Substitutions in a minibinder against an avian DH domain-containing protein

The target is a DH domain-containing protein from birds: MSMATETWENKPSNERRTERKESVLEFVNTEASYGEDLRIIKEEFYLPMQAAGLLSQEQLLGVFSNIQELIDLNENFLEILQEEIDRAFDQVQMLVFSVGLD

The starting minibinder is: MSKAKRILRLAKSILENIAALAKTGDPDDIEKAARFFAELFASSPVGKEVMEEFGDEFRRAVEENLAEIERERRRRRRRRRR

A model of the two together, with the target as the first chain:
């Protein structure tokens, strides 16, 4: 078993900026829904924890049972954020429309 | 509230749900699960963004929940003495 100390082989600062932009674009993508967010949580957290086998299935489901509640609790904030992102997307569409009018 | 702060709240809730299992489950398995989740979160794409801004807060939340698991382990040992 080896412990990698200070492994920074693949994380230049440019990639961090790109990931930040893609994170914003991920939220701007109005085709991403609660279903997509739940899919990410399932694939990145739930399934790996299930495969680790440290918890029974009943325990595991209990750990994740309130994730939908947490998303719902923040639904008003997510909706406001989505509207701000959608307004930015509409500005791009308005720009295209303006070019077409002139 | 920022996106990173919202994701941090979700991660803390998951940690708290794991720690609560120590009331009924094997505390050793529960501790391992909490540590596994913490590493999984910190290495995930969404967790890396949180660690950049709120890494100390997340690490503190992990430590607090590990301490709660230990407190439950001690409580259950006292109950087993008879």
């Amino acid at each position: 078993m080896s412990m990698a100390t200070e492994t920074w082989e693949n994380k230049p600062s440019n990639e961090r900026r790109t990931e930040r932009k893609e994170s914003v674009l991920e939220f701007v993508n109005t085709e991403a829904s609660y279903g997509e967010d739940l899919r990410i949580i399932k694939e990145e957290f739930y399934l790996p924890m299930q495969a680790a086998g440290l918890l029974s299935q009943e325990q595991l489901l209990g750990v994740f049972s309130n994730i939908q509640e947490l998303i719902d609790l923040n639904e008003n904030f997510l909706e406001i954020l989505q509207e701000e992102i959608d307004r930015a997307f509409d500005q791009v569409q308005m720009l295209v429309f303006s070019v077409g009018l002139d | 509230m920022s996106k990173a702060k919202r994701i941090l709240r979700l991660a803390k809730s998951i940690l708290e749900n794991i720690a609560a299992l120590a009331k009924t489950g094997d505390p050793d398995d529960i501790e391992k699960a909490a540590r596994f989740f913490a590493e999984l979160f910190a290495s995930s794409p969404v967790g890396k963004e949180v660690m950049e801004e709120f890494g100390d807060e997340f690490r503190r939340a992990v430590e607090e929940n590990l301490a709660e698991i230990e407190r439950e382990r001690r409580r259950r040992r006292r109950r087993r003495r008879r």

All structures and outcomes here are computed predictions, untested by experiment.

1. The first candidate carries p.Leu10Ile, p.Ile14Thr and p.Asn17His in binder helix 1. Originally, Leu10 touches target Leu70, Ile14 meets target Phe64 and Ile67, and Asn17 hydrogen-bonds to the target's Asn66 and Val63 backbone. Computed binding holds steady, so the start remains the incumbent, the best design so far. Both hydrogen bonds vanish, but Ile10 reaches target Tyr34, Leu38 and Ile41, perhaps compensating.

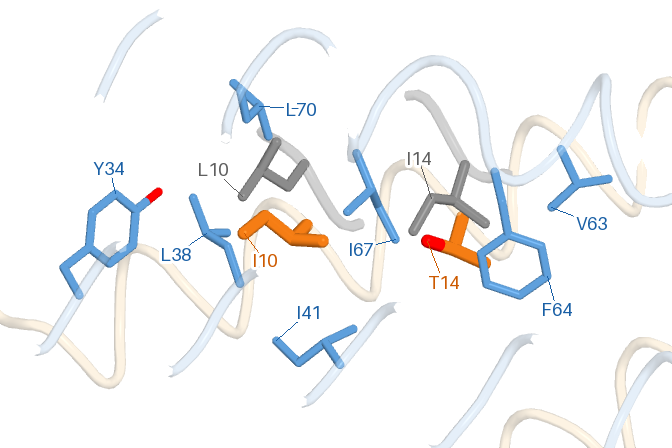
Binder p.Leu10Ile and p.Ile14Thr near target Ile41 and Phe64, with old side chains gray, new ones orange and target residues blue. Each close-up shows one of several predicted models, with close polar atoms joined by dashes; the text follows the consensus of the predictions, so the two can differ.

2. Next come p.Ser13Leu, p.Ile30Glu and p.Phe36Ile. Ser13 and Ile30 only graze the target, whereas Phe36 in helix 2 covers target Pro48, Met49, Ala52 and Leu54. Computed binding goes down. Leu13 rests against target Asn66, but Ile36 merely skims the hydrophobic patch, probably being too small to replace the ring.

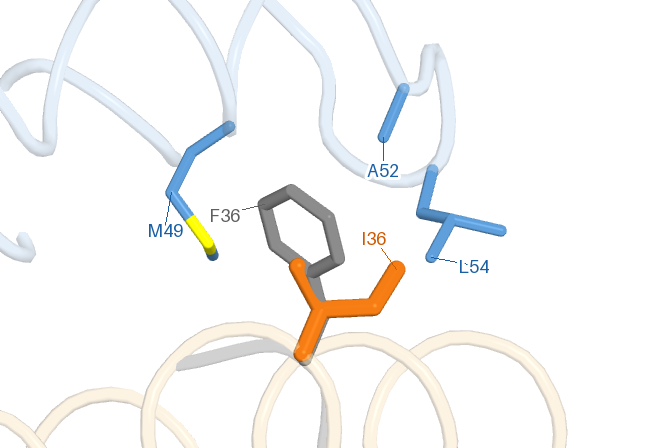
Binder p.Phe36Ile beside target Met49, Ala52 and Leu54.

3. This candidate combines p.Leu10Lys, p.Asn17Ile and p.Ser44Leu, at positions touching target Leu70, Val63 and Phe45, respectively. Computed binding falls sharply. No reliable complex emerges, though adding charge at a nonpolar contact and removing Asn17's hydrogen bonds are plausible costs.

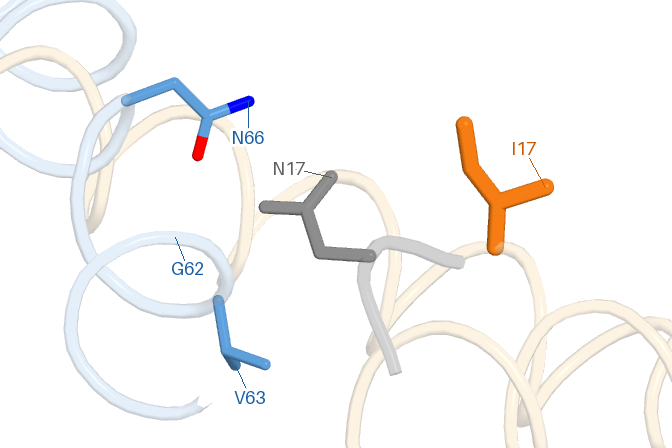
Binder p.Asn17Ile, overlaid near target Val63 and Asn66.

4. With p.Asn17Ser, p.Ile30Met and p.Glu49Lys, the hydrogen-bonding asparagine changes alongside an isoleucine brushing target Leu55 and a glutamate outside the interface. Computed binding is about level, and the incumbent stays. Ser17 touches target Val63 without the hydrogen bonds, a loss that Met30's closer fit against target Leu55 may offset.

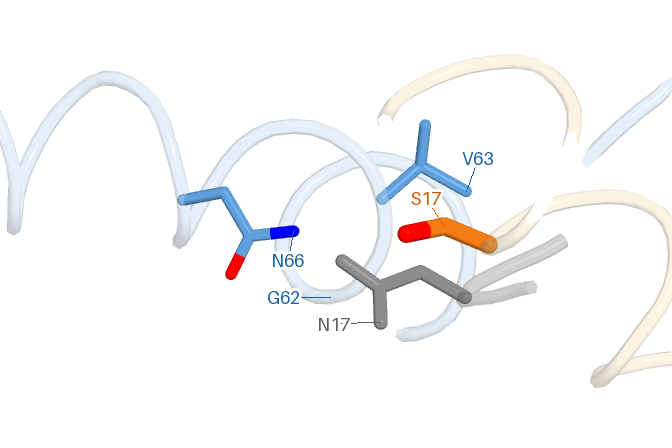
Binder p.Asn17Ser with target Gly62, Val63 and Asn66.

5. The substitutions p.Lys3Gly, p.Asn17Pro and p.Phe36Val replace a lysine with no steady partner, the asparagine at target Val63 and the ring over target Met49. Computed binding goes far down, leaving the binder's placement uncertain. Proline probably disrupts helix 1, and valine offers much less surface than phenylalanine.

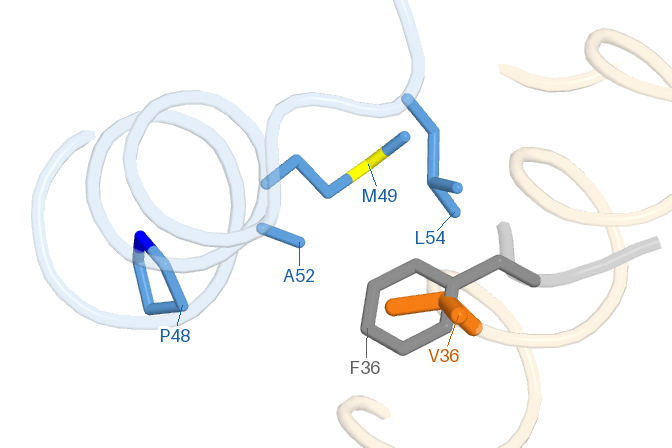
Binder p.Phe36Val near target Pro48, Met49 and Leu54.

6. Here p.Ile14Gln, p.Asn17Glu and p.Lys32Ser alter contacts with target Phe64, Val63 and Leu54, respectively. A large drop in computed binding follows. There is no trustworthy pose, but all three partners are hydrophobic and may be poorly served by these polar replacements.

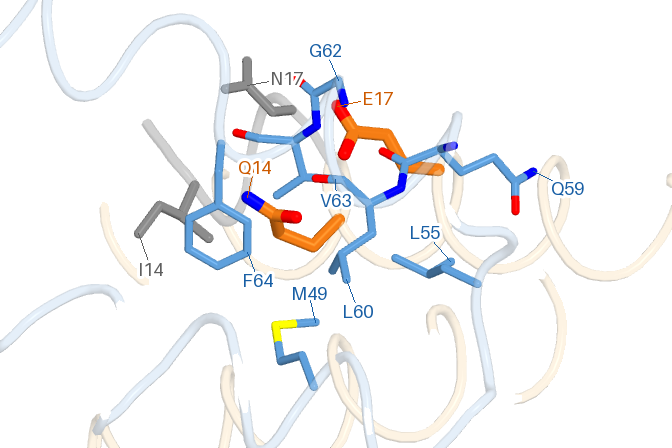
Binder p.Ile14Gln and p.Asn17Glu, overlaid near target Val63 and Phe64.

7. Of p.Met1Tyr, p.Ser44Met and p.Glu52Trp, only the second changes a contact, between loop residue Ser44 and target Phe45. Computed binding hardly moves, and nothing is kept. Met44 retains that partner, while neither new aromatic finds one. Binder Arg6 gains a salt bridge to target Glu31 as Asn17 loses its bond to target Asn66, possibly an even trade.

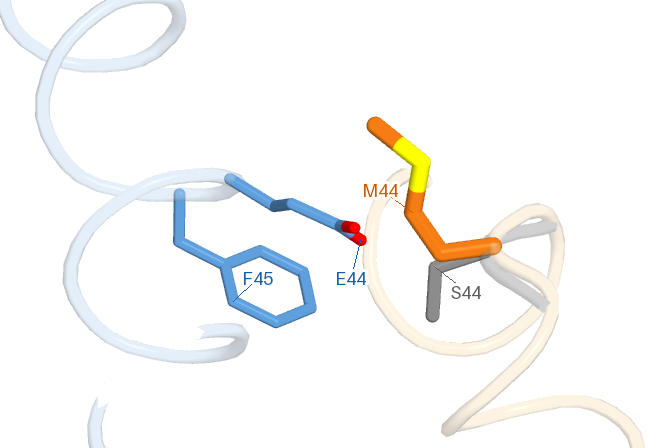
Binder p.Ser44Met beside target Glu44 and Phe45.

8. The candidate with p.Lys3Tyr, p.Ile18Arg and p.Glu52Asp changes two noncontacting positions and Ile18, which leans on target Val63. Computed binding drops steeply, and the model cannot settle on a complex. A long, charged arginine at a hydrophobic contact is the likeliest cause.

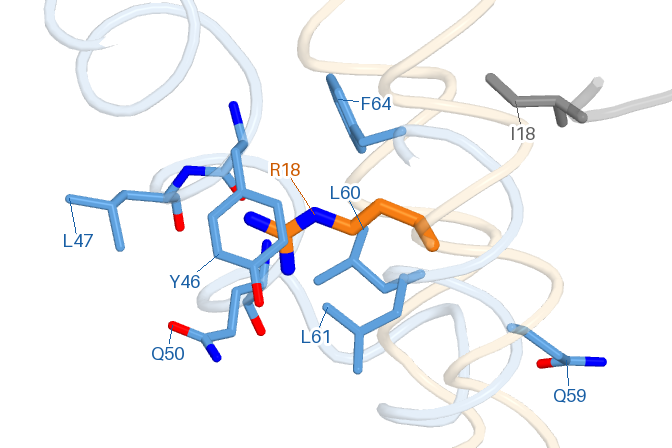
Binder p.Ile18Arg, overlaid near target Leu60 and Phe64.

9. Now p.Asn17Val, p.Leu21Tyr and p.Phe36Glu come together. Leu21 nestles among target Leu55, Gln59 and Val63, between the sites held by Asn17 and Phe36. Computed binding goes down heavily, with no dependable pose. Tyrosine may crowd its site, while glutamate brings charge to a nonpolar patch.

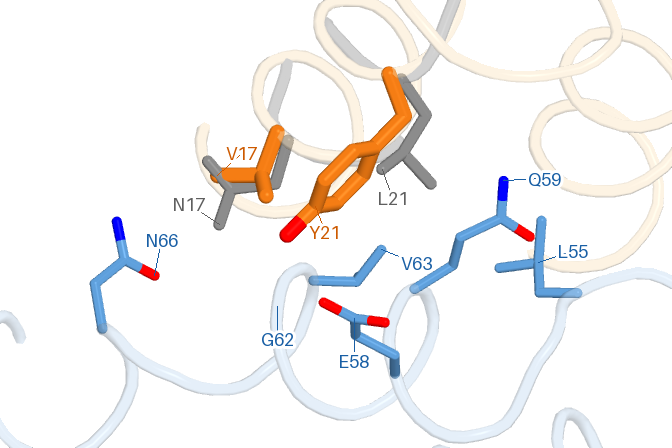
Binder p.Leu21Tyr and p.Asn17Val, overlaid near target Leu55, Gln59 and Val63.

10. The next set is p.Phe41Leu, p.Ser44Arg and p.Glu52Asp. Phe41 and Ser44 both touch target Phe45, and Glu52 has no steady partner. Computed binding goes up, making this the incumbent. Leu41 keeps its contact, and Arg44 forms a salt bridge with target Glu44. Binder Val46 gains target Ile40 and Glu44, and Ile18 gains target Met49, although Asn17 releases target Asn66. The charge pair is a likely contributor, but is not tested alone.

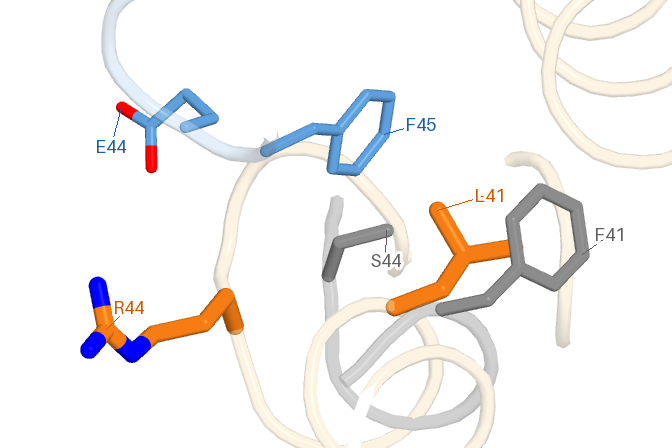
Binder p.Ser44Arg and p.Phe41Leu with target Glu44 and Phe45.

11. On this new background, p.Asn17Val, p.Phe36Glu and p.Leu40Glu replace the asparagine at target Val63 and two residues touching target Pro48. Computed binding plunges. No credible arrangement is found, plausibly because burying two carboxylates against a hydrophobic surface strips them of water without supplying partners.

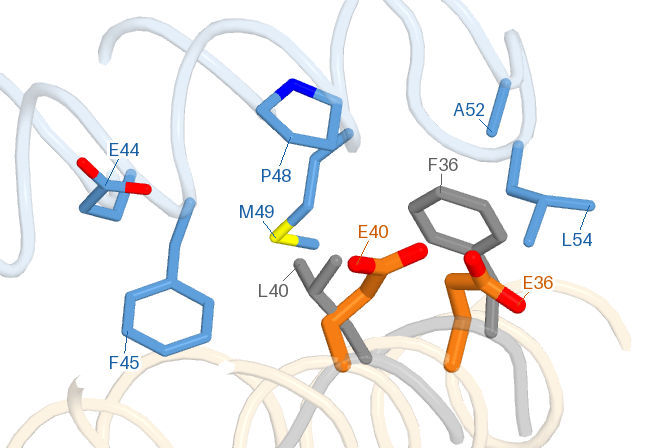
Binder p.Phe36Glu and p.Leu40Glu near target Phe45, Pro48 and Met49.

12. The substitutions p.Asn17Leu, p.Ile18Tyr and p.Phe36Leu change two neighbors of target Val63 and the ring spanning target Pro48 to Leu54. Computed binding goes down a long way. Tyr18 reaches target Leu55, but Leu17 lacks the backbone hydrogen bond, and Leu36 misses target Pro48 and Ala52. Binder Leu21 and Phe37 also lose contacts, suggesting that shape matters as well as hydrophobicity.

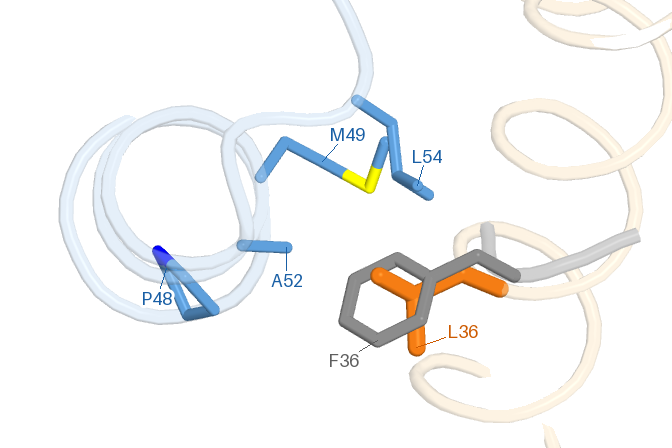
Binder p.Phe36Leu with target Pro48, Met49, Ala52 and Leu54.

13. This candidate introduces p.Gly25Ala and p.Asp29Arg, and restores a starting residue through p.Leu41Phe. Gly25 grazes target Gln59, Asp29 grazes target Leu54, and Leu41 contacts target Phe45. Computed binding rises, and all three are carried forward. Arg29 lies against target Leu54 and hydrogen-bonds to its backbone, while Ala25 and Phe41 keep the same partners. Arginine's reach and hydrogen-bond donors may explain the gain, though the other substitutions could contribute.

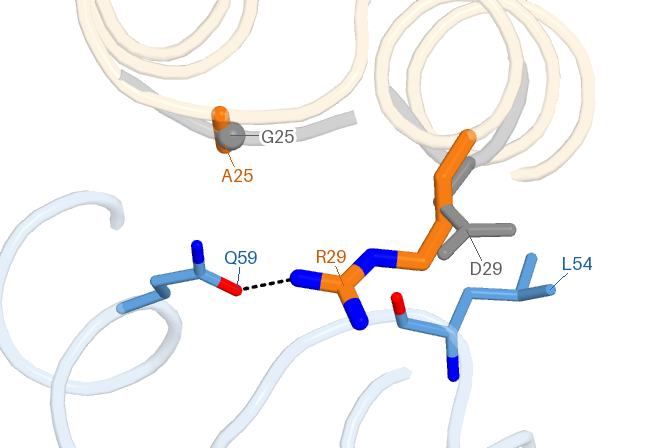
Binder p.Asp29Arg and p.Gly25Ala beside target Leu54 and Gln59.

14. Helix 1 receives p.Lys5Glu, p.Ile7Leu and p.Ala11Gly. Of the old residues, only Ile7 engages the target, at Asp37 and Ile41. Computed binding goes down. Leu7 keeps just a faint contact with target Ile41, and flexible glycine may also destabilize the helix.

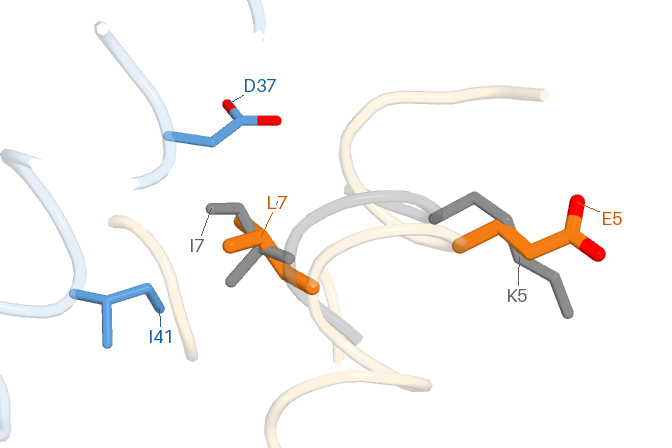
Binder p.Ile7Leu and p.Lys5Glu with target Asp37 and Ile41.

15. With p.Leu10Ser, p.Gly47Met and p.Asp52Glu, a leucine now resting on target Ile41 changes along with two noncontacting helix 3 residues. Computed binding is essentially unchanged, so the incumbent stands. Ser10 scarcely reaches that isoleucine, but Met47 meets target Phe45, perhaps exchanging one hydrophobic contact for another.

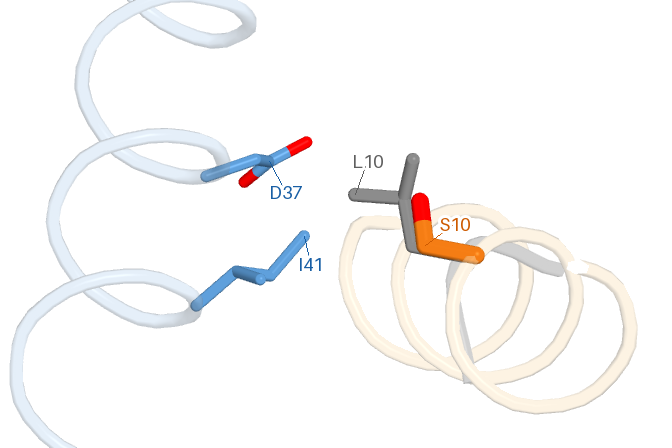
Binder p.Leu10Ser near target Asp37 and Ile41.

16. Next are p.Arg29Gln, p.Ile30Leu and p.Leu40Trp. Arg29 holds target Leu54, Ile30 brushes target Leu55, and Leu40 touches target Phe45 and Pro48. Computed binding declines. Gln29 keeps the backbone bond and adds one to target Gln59, while Trp40 bonds to the target's Glu44 backbone. Lost packing against target Leu54 and Phe45 may outweigh these extra hydrogen bonds.

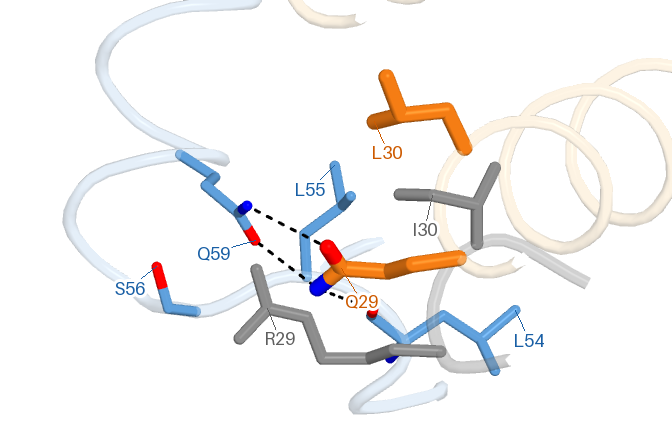
Binder p.Arg29Gln and p.Ile30Leu beside target Leu54, Leu55 and Gln59.

17. The substitutions p.Leu21Trp, p.Phe36Ile and p.Phe41Met reshape contacts around target Leu55, Met49 and Phe45, respectively. Computed binding goes sharply down, and the binder cannot be placed reliably. Tryptophan may be too bulky, while removing both phenyl rings probably leaves gaps.

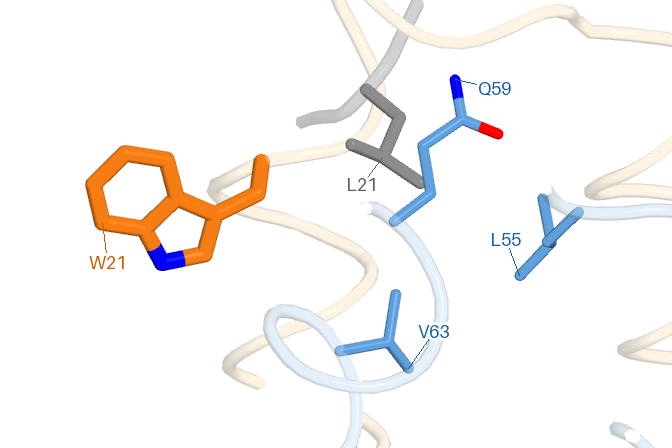
Binder p.Leu21Trp, overlaid near target Leu55, Gln59 and Val63.

The best design is candidate 13, with computed binding far above the start. It carries p.Gly25Ala, p.Asp29Arg, p.Ser44Arg and p.Glu52Asp: MSKAKRILRLAKSILENIAALAKTADPDRIEKAARFFAELFASRPVGKEVMDEFGDEFRRAVEENLAEIERERRRRRRRRRR

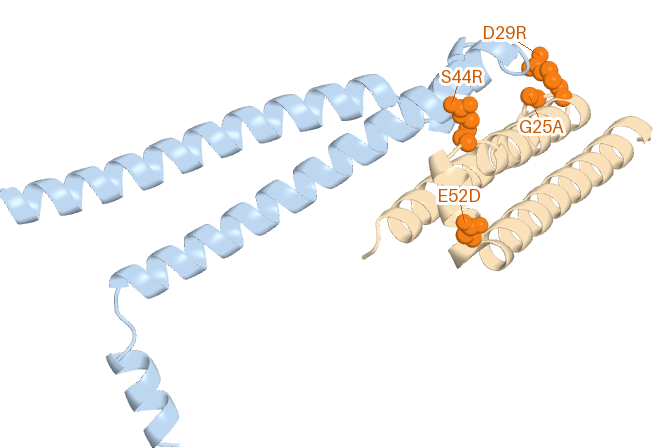
The final complex, with the target pale blue, the binder pale orange and side chains differing from the start as orange spheres.

The predictions favor a closely fitted hydrophobic interface. Binder Ile14, Ile18 and Leu21 supply aliphatic side chains for target Leu55, Val63 and Phe64. Binder Phe36, Phe37, Leu40 and Phe41 cover target Phe45, Pro48, Met49 and Leu54. Phenylalanine looks especially valuable at position 36, since every candidate replacing it loses computed binding, though always with other substitutions present.

Around this core, the predictions favor binder Arg44 pairing with target Glu44, and binder Arg29 and Asn17 bonding to the target backbone. Candidates with histidine or serine at position 17 hold level, and position 10 also allows some variety. They argue against new charges or oversized rings in the core, proline or added glycine in helix 1, and giving up hydrophobic packing merely to add hydrogen bonds.